The surface we are looking at lies on a tropinesterase from Xanthobacteraceae, where a helix ends, turns through a short loop and continues as a strand, with another helical stretch alongside. Our binder is a nanobody, and we will rank a series of its variants, comparing each with the working design, the best one so far. The structures and binding outcomes all come from computer prediction, and none has been measured in an experiment.

Here is the target: MVPPTTDVIDTPAGAIECLRVAGGADPARGSFILLHGIQGTAASWSAVAARLGGERVILMPNLRGRGRSLSPPSPEAYTLAHFAADLHAVIEAAPAPVTLVGWSMGVLVALSYLSRHDPARLDGLVLASGTACAGTEAVWFHSDSHEGLAEEARLRAERLALSAYATPVAVAGAWQSVRNADLSAALAGIVLPTLVLHGAEDDQCPLAHGRRIAEGIPGARLDVWPGAGHNLMAQDPERFAQALLRLYAAARGDMLAATQ

And here is the starting nanobody: EVQLVESGGGVVQPGGSLRLSCAASGFTISDYVMYWYRQAAGIERELIASILTDGATRYVDSVKGRFTISRDNSENTMYLQMNSLRAEDTGLYYCAARNAEERPLPQYWGQGTLVTVSS

The predicted pose of the binder on its target:
């Protein structure tokens, strides 16, 4: 397995650090872009990326407040709209066409992007362990203020002994944006081939949220993983990688036509 | 045998109302996403409303606020209440059903019921 390299993508707001695995992939075949969750980093994808090598260029951006990416001091600079703008810069720099993959908060970032930007460079969408509207059913943090959220996030990072994680202010801003977001209305306009992956035992985003996404997107299929929880990439990275490769193969027309 | 049968179409003046029905047999509608599509002459069929398995509803902007999708699970029937009808609502109205775990596109279709809005 070829180790990832690190790219820096300049955006109007600052620099985005992006891990890249090319592994001899033909750039004309485009890219996978893999979006991490609210406290995670690009490292969340390492096991899946190891199983995608050689098929396409793989890009794993660190969203603002993570890794060596821009880190504004104010929680108000960490909204889904801000993440979608950073993602737009990554998509414009990526070899096209792009299969966009979101996990957890990354699902809302992908949906926010699609509600704001032309999807012309995209060939597919994978939405894993996510929600279009957290509402009252998907509660990731409990504090009611930016200060309390930042403290909650800091304590969680300390307990986990994380050396590479989202800054507390980035988590606080992101959660405030996520808890207030409802992207359900955007689903019907998504015309991309879409795969929704969801663990039946997900205690962070209930299965009903994944089902709602798959039912709301006209071209989506729902793949429910019995016995799986929130972190599908850790539970079965091979199954996750094969799902991405199958969607990519279908988008290229590699599947046999059904005889009618 | 799976069937979807639409009814309730007819001729109505602008500003009027109609209620369409979609009676399903051979499957349980609460396990499926149910849709209403319409097709005007010379135009491709368009999705206008849907009701998800959890009861959530969706509408395109051109009908939002005027049309209401609903279902009666005990009668295995979906409805479309159409109010404040306009000439551009004229067309053939179809119901459709999809199970997202099985298919990305609707599996079952009705034959359509005609709605004509004219003075």
């Amino acid at each position: 397995m070829v180790p990832p390299t690190t790219d820096v993508i300049d955006t109007p707001a600052g620099a985005i650090e992006c891990l890249r695995v090319a592994g001899g992939a033909d750039p004309a075949r485009g890219s996978f872009i893999l979006l991490h969750g609210i406290q995670g980093t690009a490292a969340s994808w390492s096991a899946v990326a190891a199983r995608l090598g050689g098929e396409r260029v793989i890009l794993m951006p660190n969203l603002r407040g993570r890794g060596r990416s821009l880190s504004p001091p104010s929680p108000e600079a960490y909204t889904l709209a801000h993440f979608a703008a950073d993602l737009h810069a990554v998509i414009e720099a990526a070899p096209a066409p792009v299969t966009l993959v979101g996990w957890s908060m990354g699902v809302l970032v992908a949906l926010s992007y699609l509600s704001r930007h032309d999807p012309a460079r995209l060939d597919g969408l994978v939405l894993a362990s996510g929600t279009a509207c957290a509402g009252t059913e998907a509660v990731w943090f409990h504090s009611d203020s930016h200060e309390g959220l930042a403290e909650e996030a800091r304590l969680r990072a300390e307990r986990l002994a994380l050396s590479a994680y989202a800054t507390p202010v980035a988590v606080a801003g992101a959660w405030q944006s996520v808890r207030n977001a409802d992207l359900s209305a955007a689903l019907a306009g998504i015309v991309l081939p879409t795969l929704v992956l969801h663990g039946a035992e997900d205690d962070q985003c209930p299965l009903a949220h994944g089902r709602r996404i798959a039912e709301g997107i006209p071209g989506a299929r729902l793949d429910v993983w019995p016995g799986a929880g929130h972190n599908l990439m850790a539970q079965d990275p091979e199954r996750f990688a094969q799902a991405l490769l199958r969607l990519y193969a279908a988008a290229r027309g590699d599947m046999l036509a059904a005889t009618q | 045998e799976v069937q979807l049968v639409e009814s309730g179409g007819g001729v109505v003046q602008p500003g009027g109302s109609l209620r369409l029905s979609c009676a399903a047999s051979g499957f349980t509608i609460s396990d499926y996403v149910m849709y209403w599509y319409r097709q005007a002459a010379g135009i491709e069929r368009e999705l206008i409303a849907s009701i998800l398995t959890d009861g959530a509803t969706r509408y395109v902007d051109s009908v939002k606020g005027r049309f209401t999708i609903s279902r009666d699970n005990s009668e295995n029937t979906m409805y479309l209440q159409m109010n404040s009808l306009r000439a551009e609502d004229t067309g053939l109205y179809y119901c459709a059903a999809r199970n997202a775990e099985e298919r990305p596109l609707p599996q079952y279709w009705g034959q359509g019921t005609l709605v004509t809005v004219s003075s």

Residues are numbered sequentially along each chain, without an antibody numbering scheme. CDR1, CDR2 and CDR3 are the nanobody's variable loops.

## Design 1: Leu52Phe

Variant Leu52Phe, in the binder's CDR2, is predicted to lower affinity. A branched aliphatic side chain becomes a larger, flat aromatic one. Neither this variant nor the starting nanobody can be placed on the target with confidence, so we have no contacts to explain the difference. The start remains our working design.

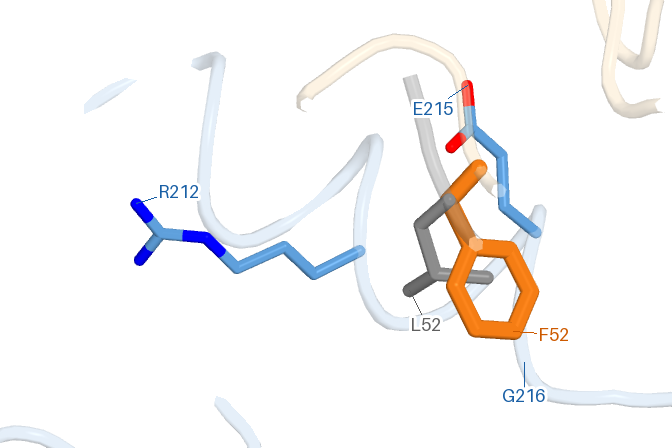
Leu52Phe is shown with the old side chain in gray, the new one in orange, and target residues Arg212, Glu215 and Gly216 in blue. These views use one predicted model apiece and draw its polar contacts as dashes; a bond that most other predictions lack is treated as absent in the text.

## Design 2: Thr53Asn

We flag Thr53Asn as probably looser than the working design, going by the prediction. This next CDR2 position trades a hydroxyl and a methyl group for an amide. Both side chains can form hydrogen bonds, but with both placements uncertain we cannot identify a partner for either. We keep threonine.

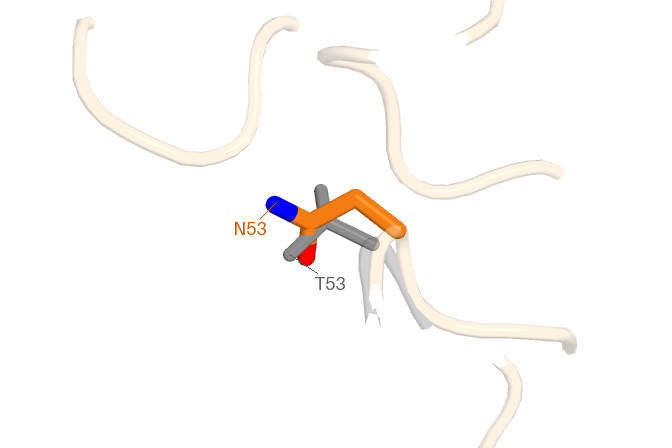
Thr53Asn is shown with the old binder laid onto the new pose and no target residue close enough to draw.

## Design 3: Val33His

With Val33His in place, predicted binding falls. In CDR1, a small hydrophobic side chain gives way to a polar ring. The nanobody still has no dependable position on the target, which leaves the cause open, and valine stays.

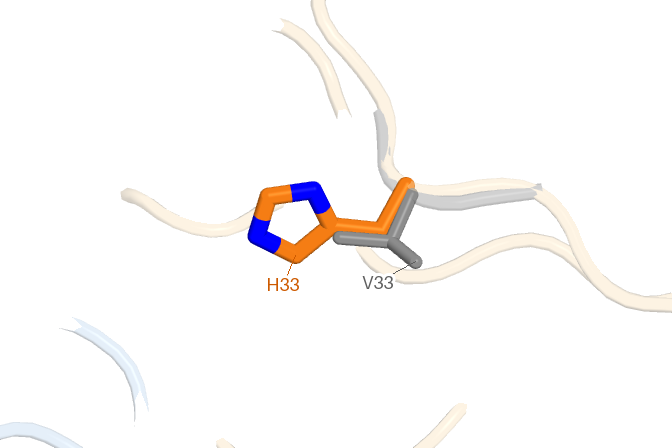
Val33His appears with the old binder superimposed on the new pose, without any target residue in drawing range.

## Design 4: Val33Glu

Variant Val33Glu is computed to be affinity-lowering. The same CDR1 position now carries a negative charge, and again there is no reliable complex to inspect. Since histidine and glutamate both rank below valine, we might infer a preference for something small and nonpolar. We carry neither forward.

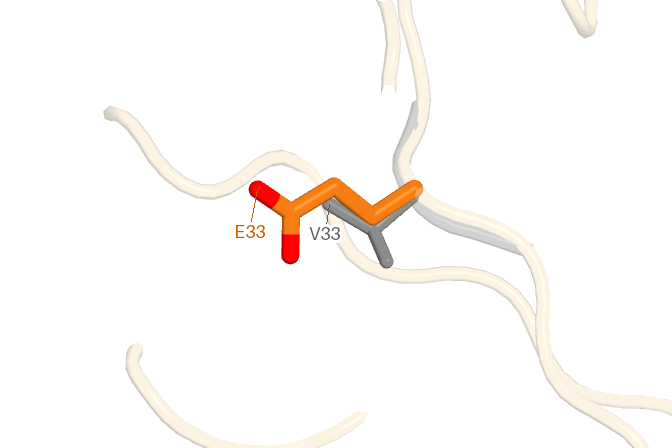
For Val33Glu, the old binder is laid onto the new pose, and no target residue lies near enough to include.

## Design 5: Arg98Lys

The prediction flags Arg98Lys as probably far tighter than the working design. For the first time, the nanobody takes up a well-defined position. Its Lys98, in CDR3, forms hydrogen bonds to the backbone of target Ile217, Pro218 and Ala220, in the loop after the helix.

Notice that both side chains are positive, so net charge cannot explain this. A likely reason is shape: lysine's compact ammonium tip can sit among converging backbone carbonyl oxygens, where arginine's broad, flat guanidinium group may not fit. This becomes our working design.

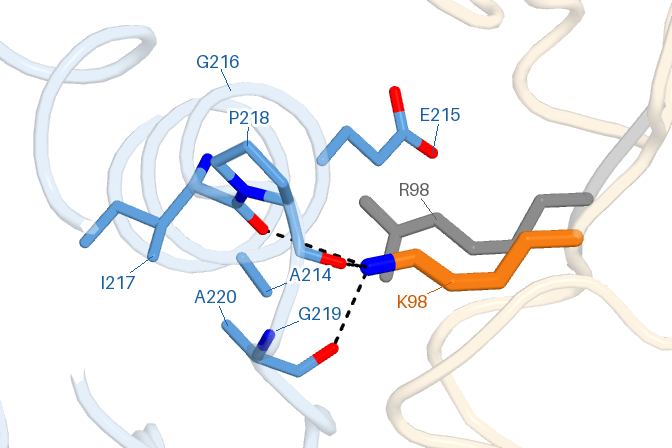
Arg98Lys is shown beside the target segment from Ala214 through Ala220.

## Design 6: Lys98Asn

With Lys98Asn in place, modelled binding falls sharply. We go from a lysine bonded to the target's loop backbone to a nanobody with no settled position. Asparagine can donate hydrogen bonds, but it is neutral and much shorter, so it probably lacks both the reach and the attraction needed here. We retain Lys98.

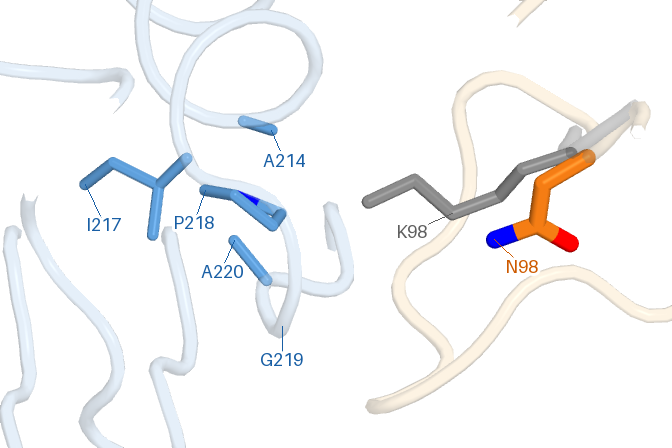
The Lys98Asn variant is laid onto the earlier design's pose, beside target Ala214, Ile217, Pro218, Gly219 and Ala220.

## Design 7: Tyr35Asp

Variant Tyr35Asp is predicted to be strongly affinity-lowering. The binder's Tyr35, in CDR1, only grazes target Glu215 and Pro218, yet with aspartate the whole placement becomes uncertain. Plausibly, we have both removed a ring that shelters the interface and put a negative charge near the target's glutamate. Tyrosine stays.

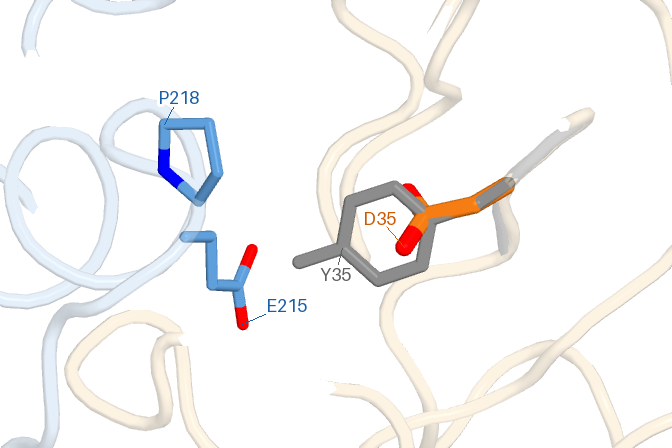
Tyr35Asp is overlaid on the earlier design's pose, with target Glu215 and Pro218.

## Design 8: Ala100Leu

We flag Ala100Leu as probably much looser than the working design in the prediction. The binder's Ala100, in CDR3, rests against target Ala214 while its backbone hydrogen-bonds to the backbone of target Leu222. With leucine, no convincing complex emerges. Backbone pairing draws the chains close together, which may leave too little room for a bulky side chain. We keep alanine.

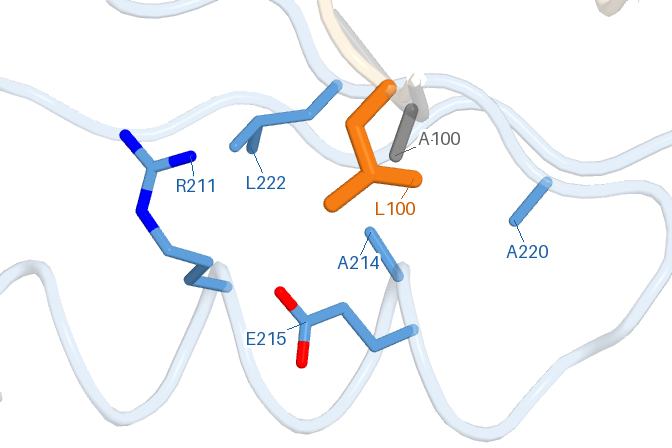
Ala100Leu is shown among target Arg211, Ala214, Glu215, Ala220 and Leu222.

## Design 9: Arg103Tyr

With Arg103Tyr in place, expected binding drops steeply. The arginine in the binder's CDR3 only brushes target Ala220 and Arg221, and tyrosine does the same. We have exchanged a flexible, charged chain for an aromatic ring, but the contacts do not explain so large a loss. The working design is unchanged.

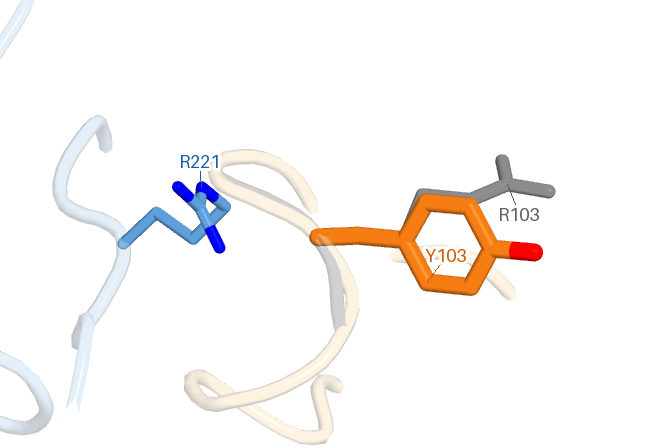
Arg103Tyr is shown next to target Arg221.

## Design 10: Arg103Phe

Variant Arg103Phe is computed to lower affinity greatly. Like arginine, phenylalanine makes only glancing contact with target Ala220 and Arg221. Since the ring fares badly with or without a hydroxyl, we can suspect aromatic bulk, although no particular contact shows why. Arginine stays.

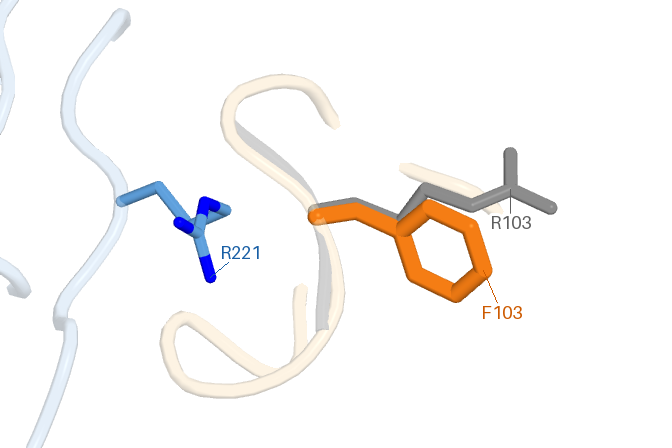
Arg103Phe is shown alongside target Arg221.

## Design 11: Glu101Lys

The prediction flags Glu101Lys as probably far looser than the working design. The binder's Glu101, in CDR3, forms a salt bridge with target Arg211 and lies against target Leu222 and Val224. With lysine, the nanobody can no longer be placed reliably. The natural inference is that reversing the charge turns attraction to that arginine into repulsion. We keep glutamate.

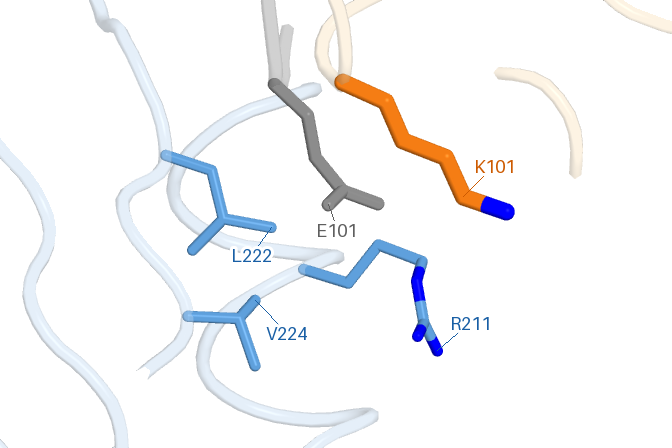
Glu101Lys is shown with target Arg211, Leu222 and Val224.

## Design 12: Lys98Gln

With Lys98Gln in place, predicted binding falls a long way. Lysine ties CDR3 to the backbone of target Ile217, Pro218 and Ala220, whereas glutamine leaves the complex ill-defined. It reaches further than asparagine but is still neutral. Taken with arginine, these variants suggest that the site needs length, positive charge and a compact tip together. Lys98 stays.

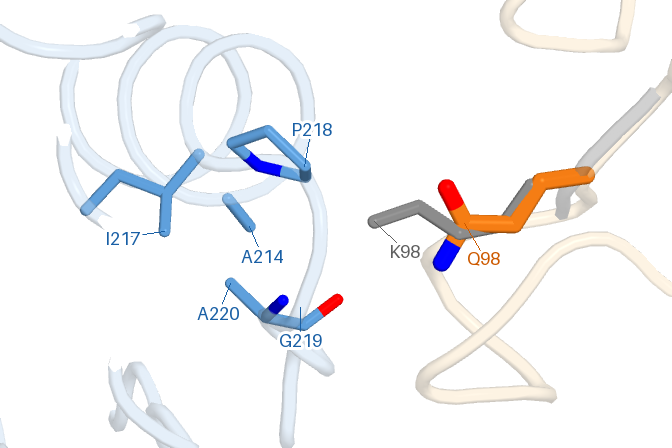
Lys98Gln is laid onto the earlier design's pose, near target Ala214, Ile217, Pro218, Gly219 and Ala220.

## Design 13: Gln107Met

Variant Gln107Met is predicted to enhance affinity. Glutamine at this CDR3 position has no lasting contact with the target, while methionine settles against target Pro218. A flexible, nonpolar side chain is a reasonable match for proline's hydrocarbon ring.

The interface also adjusts elsewhere. Binder Tyr35 gains a hydrogen bond to the backbone of target Glu215 and packing against Pro218, and the binder's framework residue Leu47 meets target Ala188. In exchange, binder Leu52 loses its packing with target Gly216, binder Arg58 its hydrogen bond to the backbone of target Ser184, and binder Ala100 its packing with target Ala214. The benefit may therefore reflect the whole adjustment. Met107 joins Lys98 in the working design.

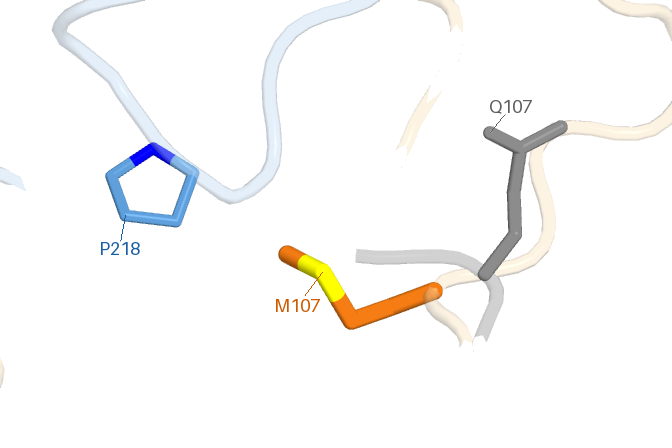
Gln107Met is shown by target Pro218, with the old binder laid onto the new pose.

## Design 14: Ala100Gly

We flag Ala100Gly as probably much looser than the working design, as modelled. The binder's Ala100 still pairs with the backbone of target Leu222. Glycine could in principle make that hydrogen bond, yet the variant has no trustworthy placement. Removing the methyl group may make CDR3 too flexible to hold the pairing. We keep alanine, which seems to balance glycine's freedom against leucine's bulk.

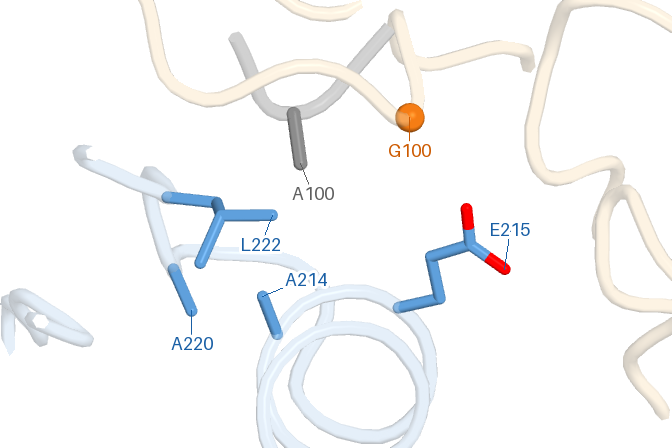
Ala100Gly is superimposed on the earlier design's pose, with target Ala214, Glu215, Ala220 and Leu222.

## Design 15: Arg103Thr

With Arg103Thr in place, computed binding stays about level. In the current working design, binder Arg103 sits near the like charges of target Arg221 and Arg246, while threonine just skims Arg221. Relief from repulsion may offset whatever the longer side chain contributes. So a positive charge does not appear essential here, but with no clear gain we keep arginine.

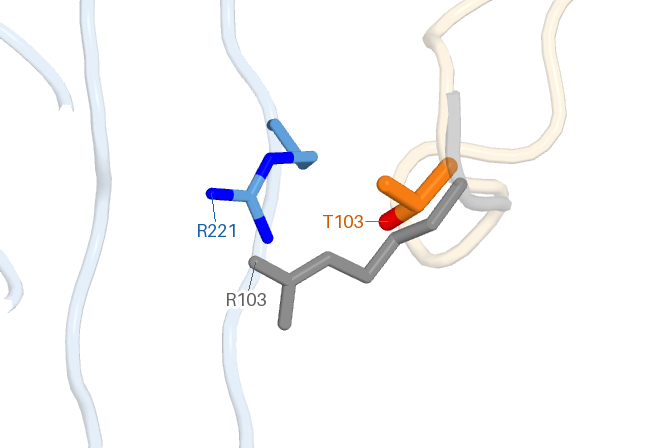
Arg103Thr is shown beside target Arg221.

## Design 16: Ala56Leu

Variant Ala56Leu is expected to be affinity-enhancing. Alanine at this CDR2 position makes no consistent contact, but leucine reaches target Arg212 and lies against it. Remember that arginine has a hydrocarbon stem beneath its charged tip, so it can offer a packing surface, which may explain the gain. Binder Arg58 also picks up a hydrogen bond to target Ser184. We add Leu56 to the working design.

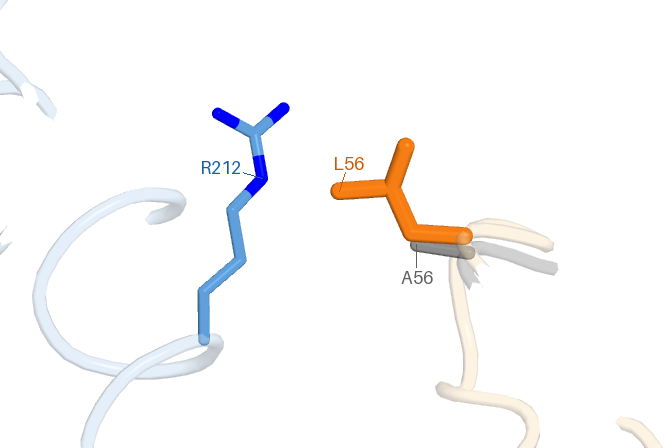
Ala56Leu is shown with target Arg212.

## Design 17: Met107Lys

The prediction flags Met107Lys as probably far looser than the working design. Methionine covers target Pro218, whereas lysine finds no stable partner. Binder Tyr35 and Lys98 also lose their packing against that proline, and binder Arg103 loses the salt bridge it now makes with target Asp223.

New packing appears, from binder Ala100 onto target Ala214 and from binder Pro104 onto target Ala220 and Arg221, but apparently does not compensate. Lysine's charged tip probably prefers water, loosening the cluster around the proline. Methionine stays.

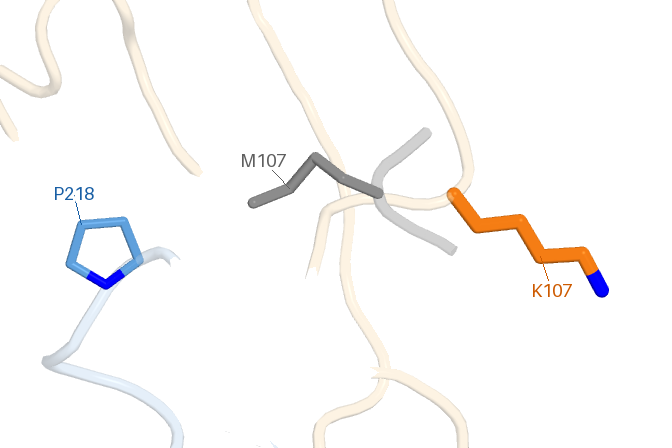
Met107Lys is shown near target Pro218.

## What the predictions favor

The best design overall is Ala56Leu + Arg98Lys + Gln107Met. It ranks far above the start in predicted binding, and its interface is modelled with confidence.

Here is its sequence: EVQLVESGGGVVQPGGSLRLSCAASGFTISDYVMYWYRQAAGIERELIASILTDGLTRYVDSVKGRFTISRDNSENTMYLQMNSLRAEDTGLYYCAAKNAEERPLPMYWGQGTLVTVSS

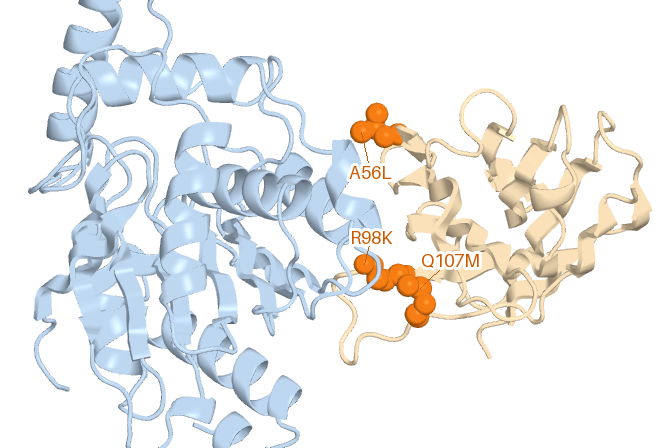
The whole final complex shows the target in pale blue and the binder in pale orange, with the side chains of Ala56Leu + Arg98Lys + Gln107Met as orange spheres.

So what does this target want? At its loop, the predictions favor above all a lysine at binder position 98, hydrogen-bonded to the backbone of target Ala214, Ile217, Pro218 and Ala220. They also favor nonpolar cover for Pro218, supplied by binder Tyr35, Leu47 and Met107.

Along the strand, they favor alanine at binder position 100, pairing with the backbone of target Leu222, and an acidic side chain at 101, reaching across to target Arg211. Binder position 103 accepts arginine or threonine.

On the helix, they favor a hydrophobic side chain at binder position 56, long enough to reach target Arg212. In the final model, binder Leu52 also rests on that arginine, and binder Asp54, never varied, forms a salt bridge with it. Binder Val33, Leu52 and Thr53 surround target Glu215, with the threonine hydrogen-bonding to it. Their alternatives were tried only before a reliable complex emerged, so those preferences are less certain.

Finally, the predictions argue against a binder with arginine or a neutral amide at 98, leucine or glycine at 100, a reversed charge at 101, an aromatic ring at 103, aspartate at 35 or lysine at 107.